Engineer: The target is a phosphoesterase from Desulfurobacteriaceae, possibly just one domain of it: MKIAVVSDSHDNLSKIEEFAKIVNSEDIDLVIHCGDFVSPFSIKLLLSKLKCDFIGVFGNNDGEVAGLLKISGGLLEKTPIYKEIDGKRFAIMHEPFFVDSLSKSADFDYILYGHTHKLDTRVINGCQIINPGELCGYLTGKSTFVILDTFQRFVEVRVL

The starting design is a 65-residue minibinder: GNRNFEGMTKDELMDEMMEIFDEYVPEPSEEDKEDLMDVFEAYGYSEERIELYSRQVDFHYKLAQ

The two are predicted to dock like this:
């Protein structure tokens, strides 16, 4: 199963559109967004363009909760969330809470987070940690996301 | 643009806002921008939030040209 992991899009509508075009042109089954959309316009644009399934969590800058919930059709969840996806155990959060301890617990195959705007693809005790960096590019000058393949255990950083 | 937002609930205003956004982004016009500013005010966004959202929409409009 191929999953695109993205985070911290911060209302960069053109990068959101570019991201969606890339995902739709590739064999991606699911997008997981680790938070910080900011406005309902971001989630409106993203969901209107994506053809695959979507999981998203609220980030610390997602203060317009009612609008974001309404426009996402209730798809955004409060972090952290725990999911089983393709037989793999995922922890999904925005702010990195207890990532080191969780990675060592043997309870998760993947830990996904955002917030820091910095790429992280570490493997600790067989657990794949992923921060996809920022989609917006405002803090680092680089717009990034990550493709993971749960079957091959492969991780690829993509730059827009 | 000349839309009337009088008597609308916040839920209705959000729907209007998204409709105007859908019209603005693919084919931007000054009338759609004016309607967005008017609906932002009717919805009750702070001046700071109106400025923030206006800049993000304008930025996307410039890239679409």
């Amino acid at each position: 199963m191929k999953i695109a992991v993205v985070s911290d899009s911060h209302d960069n509508l053109s990068k959101i559109e570019e991201f969606a075009k890339i995902v739709n042109s590739e064999d991606i089954d699911l997008v997981i967004h680790c938070g910080d959309f900011v406005s309902p316009f971001s989630i409106k644009l993203l969901l209107s363009k994506l053809k695959c399934d979507f999981i998203g969590v609220f980030g610390n800058n997602d203060g317009e909760v009612a609008g974001l919930l309404k426009i996402s059709g209730g798809l955004l969840e409060k972090t952290p969330i725990y999911k089983e996806i393709d037989g793999k155990r995922f922890a999904i959060m925005h702010e990195p809470f207890f990532v080191d301890s969780l990675s060592k617990s043997a309870d998760f195959d993947y830990i996904l987070y955002g917030h820091t705007h910095k790429l992280d693809t570490r493997v600790i005790n067989g657990c794949q940690i992923i921060n996809p960096g920022e989609l917006c590019g405002y803090l680092t000058g680089k717009s990034t996301f990550v493709i993971l393949d749960t079957f091959q255990r492969f991780v690829e950083v993509r730059v827009l | 643009g000349n839309r009337n937002f009088e008597g609308m609930t916040k839920d209705e205003l959000m729907d209007e806002m998204m409709e105007i956004f859908d019209e603005y982004v693919p084919e931007p016009s000054e009338e759609d921008k004016e309607d967005l500013m008017d609906v932002f005010e009717a919805y009750g966004y702070s001046e700071e939030r109106i400025e923030l959202y206006s800049r993000q929409v304008d930025f996307h409009y410039k890239l679409a040209q």

How does it sit?

Analyst: All structures and outcomes here are computed, with nothing measured experimentally. The binder's first helix lays Met14, Met17, Met18 and Phe21 across a hydrophobic patch of target Leu13, Pro40, Phe41 and Ile71, while its aspartates pair with target Lys44 and Lys70. From the second helix, binder Phe40 also meets target Phe41. Binder Tyr45, in a loop, joins Arg49 and Tyr53 of the third helix around target Glu64.

Engineer: With that as the baseline, what do Arg49Gln and Tyr53Ala do? The arginine forms a salt bridge with target Glu64, and the tyrosine hydrogen-bonds to it while resting on target Ser39 and Phe41.

Analyst: The modelled interface deteriorates sharply, and the binder has no reliable placement. Removing a positive charge and an aromatic ring together probably strips too much from around target Glu64.

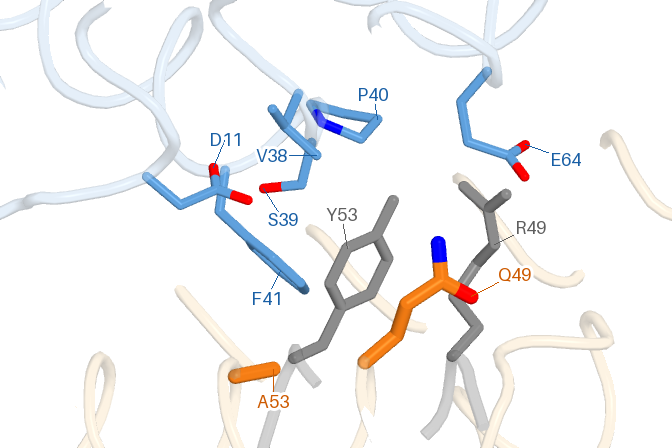
Arg49Gln and Tyr53Ala near target Phe41 and Glu64, with old side chains gray, new ones orange and target residues blue. Dashes in these pictures mark polar contacts in a single prediction; the description keeps to bonds found in a majority of the models.

Engineer: How about Phe21Trp with Pro26Glu, both in the first helix? Phe21 touches target Leu13, Phe41 and Lys44, while Pro26 has no lasting partner.

Analyst: This mutant is predicted to bind more tightly and becomes the baseline. The binder shifts, with Trp21 against target Phe41 and Lys44 and binder Gln56 hydrogen-bonding to target Ser39. Glu26 makes no steady contact, so the broader ring is the likelier cause, though this pair cannot separate them.

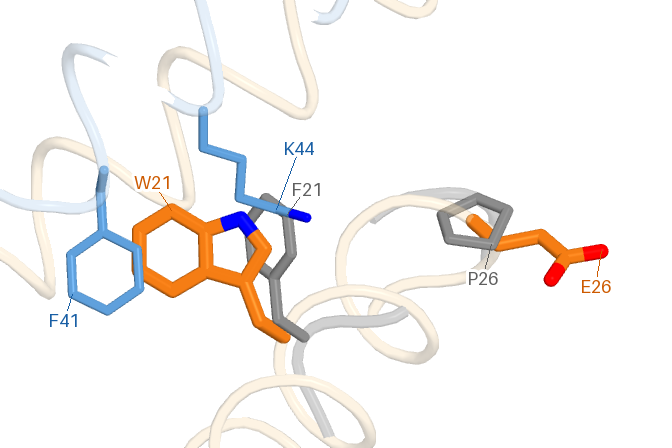
Phe21Trp and Pro26Glu with target Phe41 and Lys44, the old binder overlaid on the new pose.

Engineer: Next come Asp15Glu and Leu63Lys. Asp15 pairs with target Lys70. Leu63, in the third helix, now lies against target Glu17 and Leu45, its backbone bonded to target Lys49.

Analyst: Computed binding goes down. Glu15 keeps its salt bridge and Lys63 forms one with target Glu17, but the contacts with target Leu45 and Lys49 disappear. A new charge pair may not repay the lost hydrophobic packing.

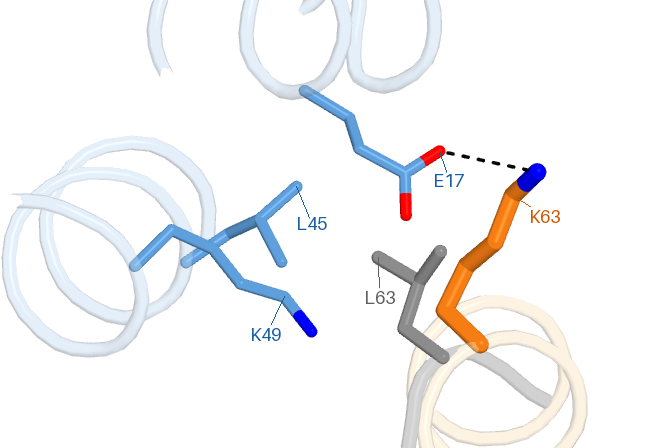
Leu63Lys beside target Glu17, Leu45 and Lys49.

Engineer: And Asp32Ser alone? That second-helix aspartate has no consistent contact with the target.

Analyst: It is predicted to stabilize the complex and is carried forward. Ser32 has no steady partner either. Binder Met14 and Met18 gain packing on target Pro40, and Met18 on target Phe41, while binder Gln56 loses its hydrogen bond. The contacts don't explain how the serine brings this about.

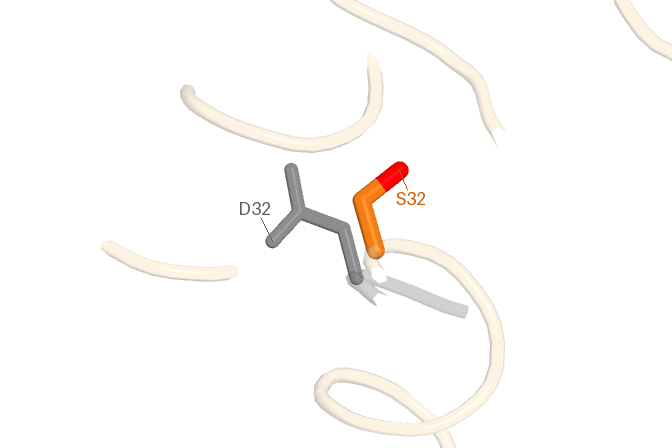
Asp32Ser, with the old binder overlaid on the new pose and no target residue near enough to draw.

Engineer: What about Tyr43Asp, in the same helix? The tyrosine only grazes target Glu64.

Analyst: The mutant is predicted to bind far more weakly. Asp43 finds no regular partner, the binder shifts, and its first helix loses contacts with target Lys70. A negative charge near target Glu64 may be repelled, or the ring may support the binder's own fold.

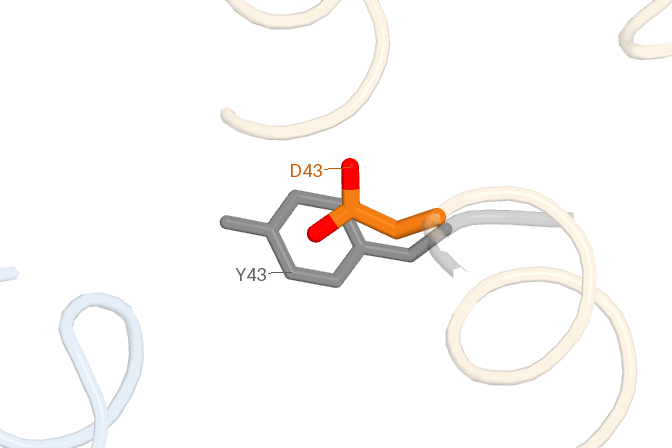
Tyr43Asp, with the old binder superimposed on the new pose and no target residue in range.

Engineer: Take Met14Phe, Trp21Phe and His60Trp together. Met14 touches target Pro40, Lys70 and Ile71, and Trp21 now touches target Leu13, Phe41 and Lys44. His60, in the third helix, meets target Leu13 and Leu45 and hydrogen-bonds to target Ser14 and Glu17.

Analyst: Computed binding drops steeply. Phe14 trades target Ile71 for Gly67, Phe21 keeps the same partners, and Trp60 retains only target Leu13. The lost histidine hydrogen bonds are one plausible cause, but any of the three mutations could contribute.

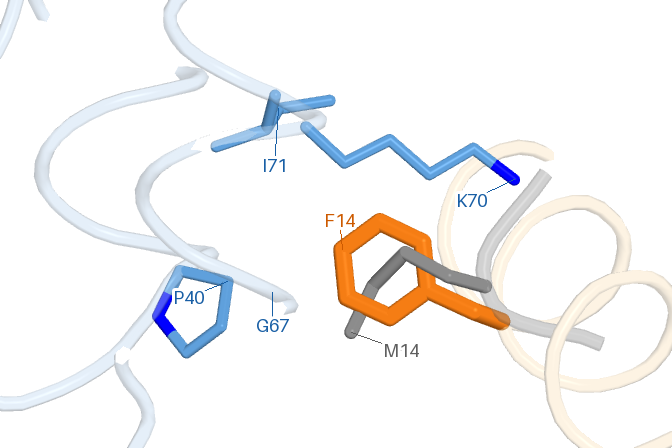
Met14Phe among target Pro40, Gly67, Lys70 and Ile71.

Engineer: What of Asp11Glu, Met14Glu and Gln56Asn? Binder Asp11 pairs with target Lys70, Met14 covers target Pro40 and Ile71, and Gln56, in the third helix, just brushes the target's Asp11 and Leu13.

Analyst: They are predicted to destabilize the complex severely, and no dependable arrangement emerges. My main suspect is Glu14, since burying a charge on a hydrophobic patch means stripping away its water.

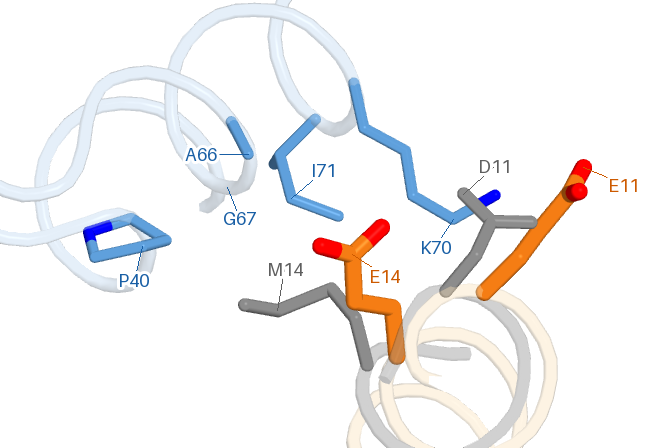
Met14Glu and Asp11Glu, placed on the earlier pose near target Pro40, Lys70 and Ile71.

Engineer: Then Met14Leu, Asp22Asn and Tyr53Met? Met14 sits on that same patch, Asp22 pairs with target Lys44, and Tyr53 meets target Ser39, Phe41 and Glu64.

Analyst: The modelled interface deteriorates greatly. In a shifted pose, Leu14 touches target Phe41, Lys44 and Ile71, Asn22 hydrogen-bonds to target Lys49, and Met53 meets target Asp11. Binder Asp15 switches from target Lys70 to Lys44. Losing polar anchors on two helices may let the binder slide.

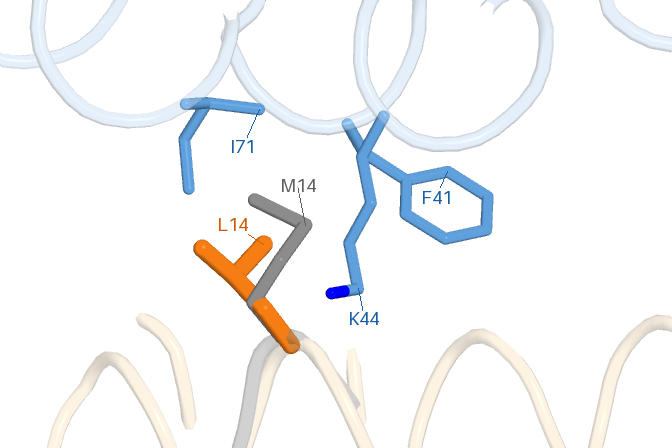
Met14Leu with target Phe41, Lys44 and Ile71, the old binder overlaid on the new pose.

Engineer: What does Trp21Phe do by itself? The tryptophan lies against target Leu13, Phe41 and Lys44.

Analyst: Much weaker binding is predicted. Phe21 reaches the same three residues, but binder Tyr45 loses its packing on target Phe41, and binder His60 on target Leu45. This isolates the value of tryptophan, whose larger ring probably fills the site better and steadies contacts elsewhere.

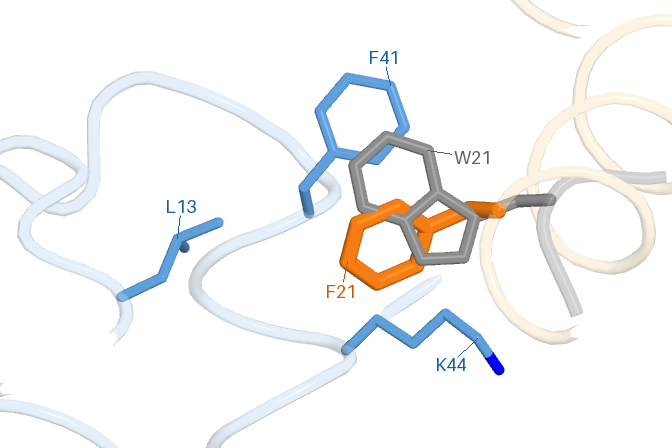
Trp21Phe against target Leu13, Phe41 and Lys44.

Engineer: Consider Phe40Asn, Tyr45His and Arg49Tyr. Both old rings touch target Phe41, while Tyr45 hydrogen-bonds to target Glu64 and Arg49 pairs with its charge.

Analyst: Computed binding falls a long way, leaving no trustworthy pose to inspect. The combination probably uncovers target Phe41 while weakening the polar network around target Glu64.

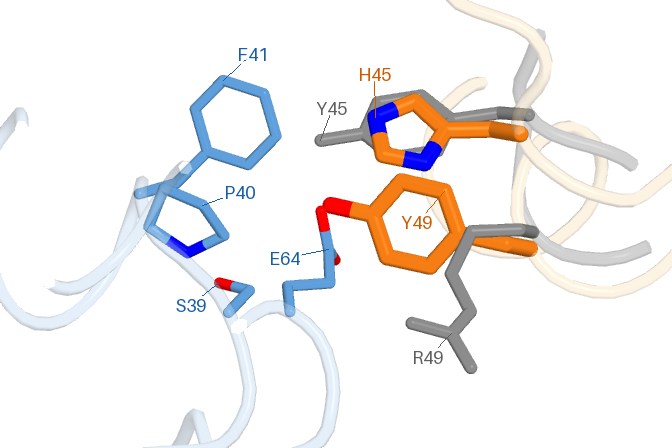
Arg49Tyr and Tyr45His, placed on the earlier pose near target Phe41 and Glu64.

Engineer: How do Asp11Tyr and Tyr53Leu fare? The aspartate forms a salt bridge with target Lys70, and the tyrosine spans target Ser39, Phe41 and Glu64.

Analyst: The pair is predicted to destabilize the complex strongly. Tyr11 still leans on target Lys70 but has no charge to pair with it. Leu53 keeps only target Phe41. Each mutation sacrifices a polar interaction, which packing alone apparently cannot replace.

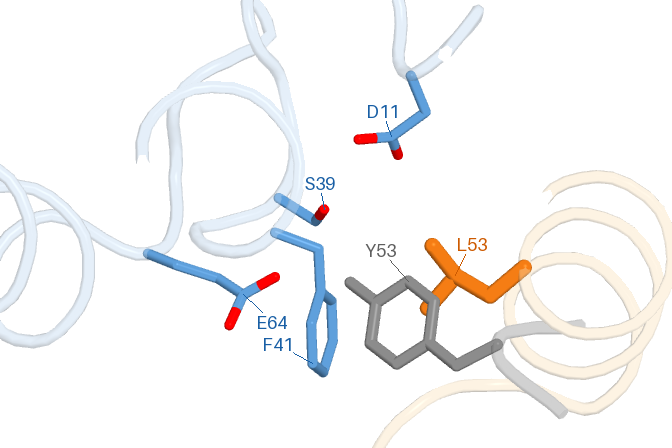
Tyr53Leu near target Ser39, Phe41 and Glu64.

Engineer: And Tyr45Phe? This loop tyrosine rests on target Phe41 and Glu64 and hydrogen-bonds to the glutamate.

Analyst: The modelled interface deteriorates markedly. Phe45 stays on target Phe41 but loses Glu64. Binder Tyr43 picks up a hydrogen bond to that glutamate, evidently without compensating. Since only a hydroxyl is removed, the bond from position 45 itself seems to matter.

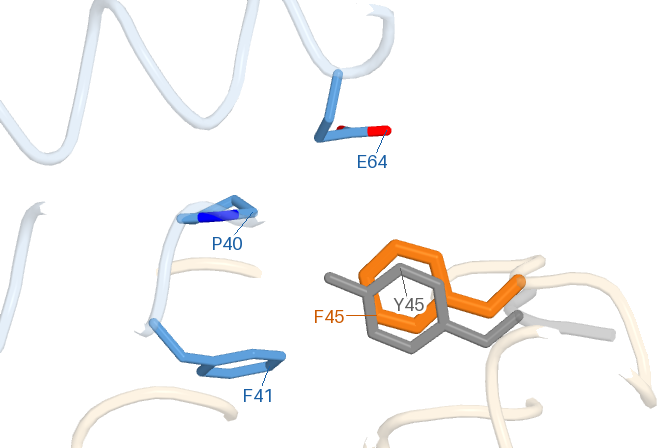
Tyr45Phe beside target Pro40, Phe41 and Glu64.

Engineer: What happens with Asp15Tyr, Met17Gln and Met18His? Asp15 pairs with target Lys70, Met17 touches target Phe41, and Met18 covers target Pro40, Phe41, Lys44 and Ile71.

Analyst: This mutant is predicted to bind much more weakly and cannot be placed with confidence. More polar side chains probably suit the hydrophobic patch poorly, and tyrosine cannot preserve the salt bridge.

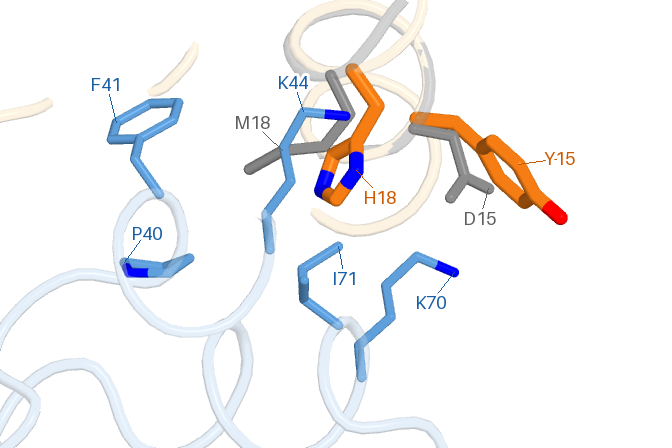
Met18His and Asp15Tyr, placed on the earlier pose near target Phe41, Lys70 and Ile71.

Engineer: What about His60Tyr alone? The histidine hydrogen-bonds to target Ser14 and Glu17 and touches target Leu13 and Leu45.

Analyst: Computed binding declines. Tyr60 lies against target Lys44 and Leu45 with neither hydrogen bond. Binder Phe59 gains contact with target Leu13 and Ser14, but binder Met14 and Met18 lose target Pro40. As with tryptophan here, a larger ring seems unable to reproduce histidine's polar fit.

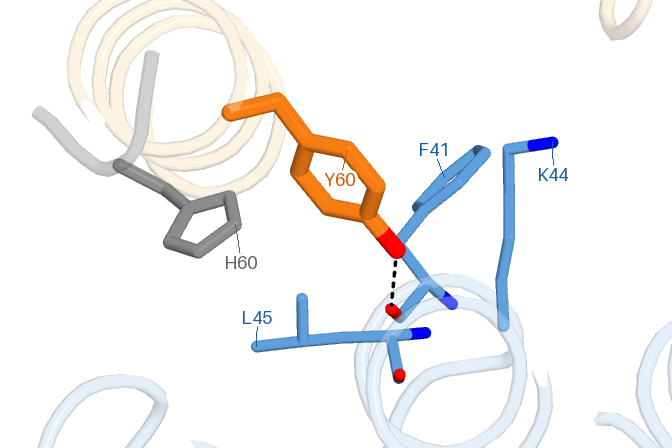
His60Tyr with target Phe41, Lys44 and Leu45, the old binder overlaid on the new pose.

Engineer: Take Met14Phe, Asp22Trp and Gln56Asn. Met14 touches target Pro40, Lys70 and Ile71, Asp22 pairs with target Lys44, and Gln56 skims target Asp11 and Leu13.

Analyst: The modelled interface improves, making this the baseline. Phe14 keeps the methionine's partners and adds target Gly67. Trp22 exchanges the salt bridge for packing on target Lys44, Leu45 and Ser48, and Asn56 hydrogen-bonds to the backbone of target Asp11. Binder His60 loses target Glu17 and Leu45, but wider hydrophobic coverage plausibly outweighs that. No single mutation can take the credit, and Phe14 and Asn56 each appear in an earlier mutant that fares poorly.

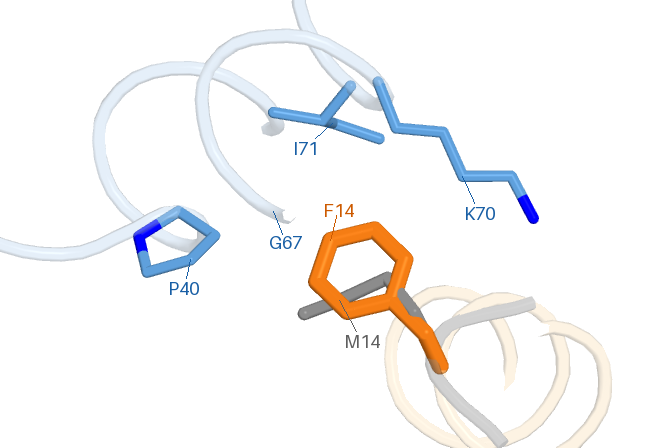
Met14Phe against target Pro40, Gly67, Lys70 and Ile71.

Engineer: From there, what of Arg49Lys, Tyr53Trp and Asn56Leu? Arg49 and Tyr53 both engage target Glu64, and Asn56 has that backbone hydrogen bond.

Analyst: They are predicted to destabilize the complex substantially. Lys49 keeps the salt bridge. Trp53 touches target Ser39, Pro40, Phe41 and Glu64, and Leu56 touches target Asp11, but neither makes a hydrogen bond. Binder Tyr45 also loses its bond to target Glu64, so extra bulk may be disrupting the polar geometry.

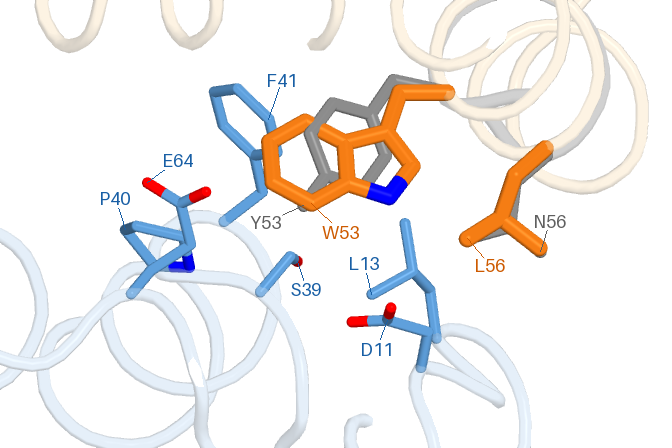
Tyr53Trp and Asn56Leu near target Asp11, Phe41 and Glu64.

Engineer: And Asp11Gly with Tyr53Phe? Binder Asp11 holds target Lys70 through both side chain and backbone, while Tyr53 rests on target Ser39 and Phe41 and bonds to Glu64.

Analyst: Computed binding goes down sharply. Gly11 has no lasting contact, and Phe53 keeps the packing but loses the hydrogen bond. Either loss could be responsible, and glycine may also loosen the helix.

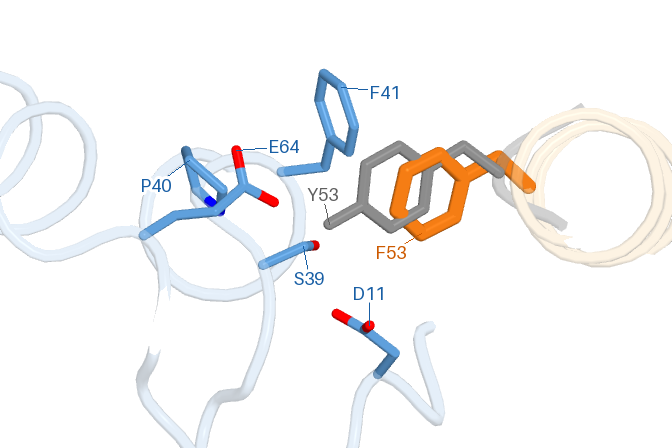
Tyr53Phe beside target Ser39, Phe41 and Glu64.

Engineer: Which design comes out best overall?

Analyst: The one carrying Met14Phe, Phe21Trp, Asp22Trp, Pro26Glu, Asp32Ser and Gln56Asn. It is predicted to bind far more tightly than the start, with a confidently modelled interface. Its sequence is: GNRNFEGMTKDELFDEMMEIWWEYVEEPSEESKEDLMDVFEAYGYSEERIELYSRNVDFHYKLAQ

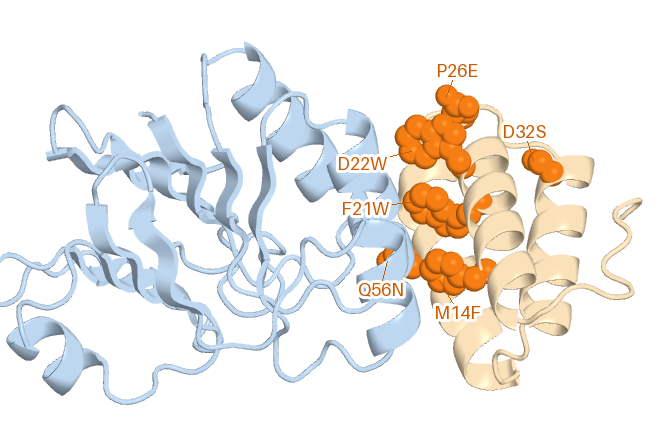
The whole final complex, with the target pale blue, the binder pale orange and side chains that differ from the start as orange spheres.

Engineer: So what does this target want from a binder?

Analyst: The predictions favor broad hydrophobic cover over target Pro40, Phe41, Leu45 and Ile71. Binder Trp21 has the most direct support, and Phe14, Met17, Met18, Trp22 and Phe40 complete that surface.

They also favor precise polar partners around it. Target Glu64 takes hydrogen bonds from binder Tyr45 and Tyr53 and a positive charge from Arg49. The Tyr45 hydroxyl matters on its own, while every replacement of Tyr53 fares poorly, though always alongside other mutations. Compact His60 suits target Ser14, Asn56 reaches the target backbone, and binder aspartates at 11 and 15 complement target Lys70.

The predictions argue against polar or charged residues in the hydrophobic center, a smaller ring at binder position 21, a larger one at 60, and removing hydrogen bonds to target Glu64. Even positions with little contact deserve care: they favor serine over aspartate at binder position 32, and strongly disfavor aspartate at 43.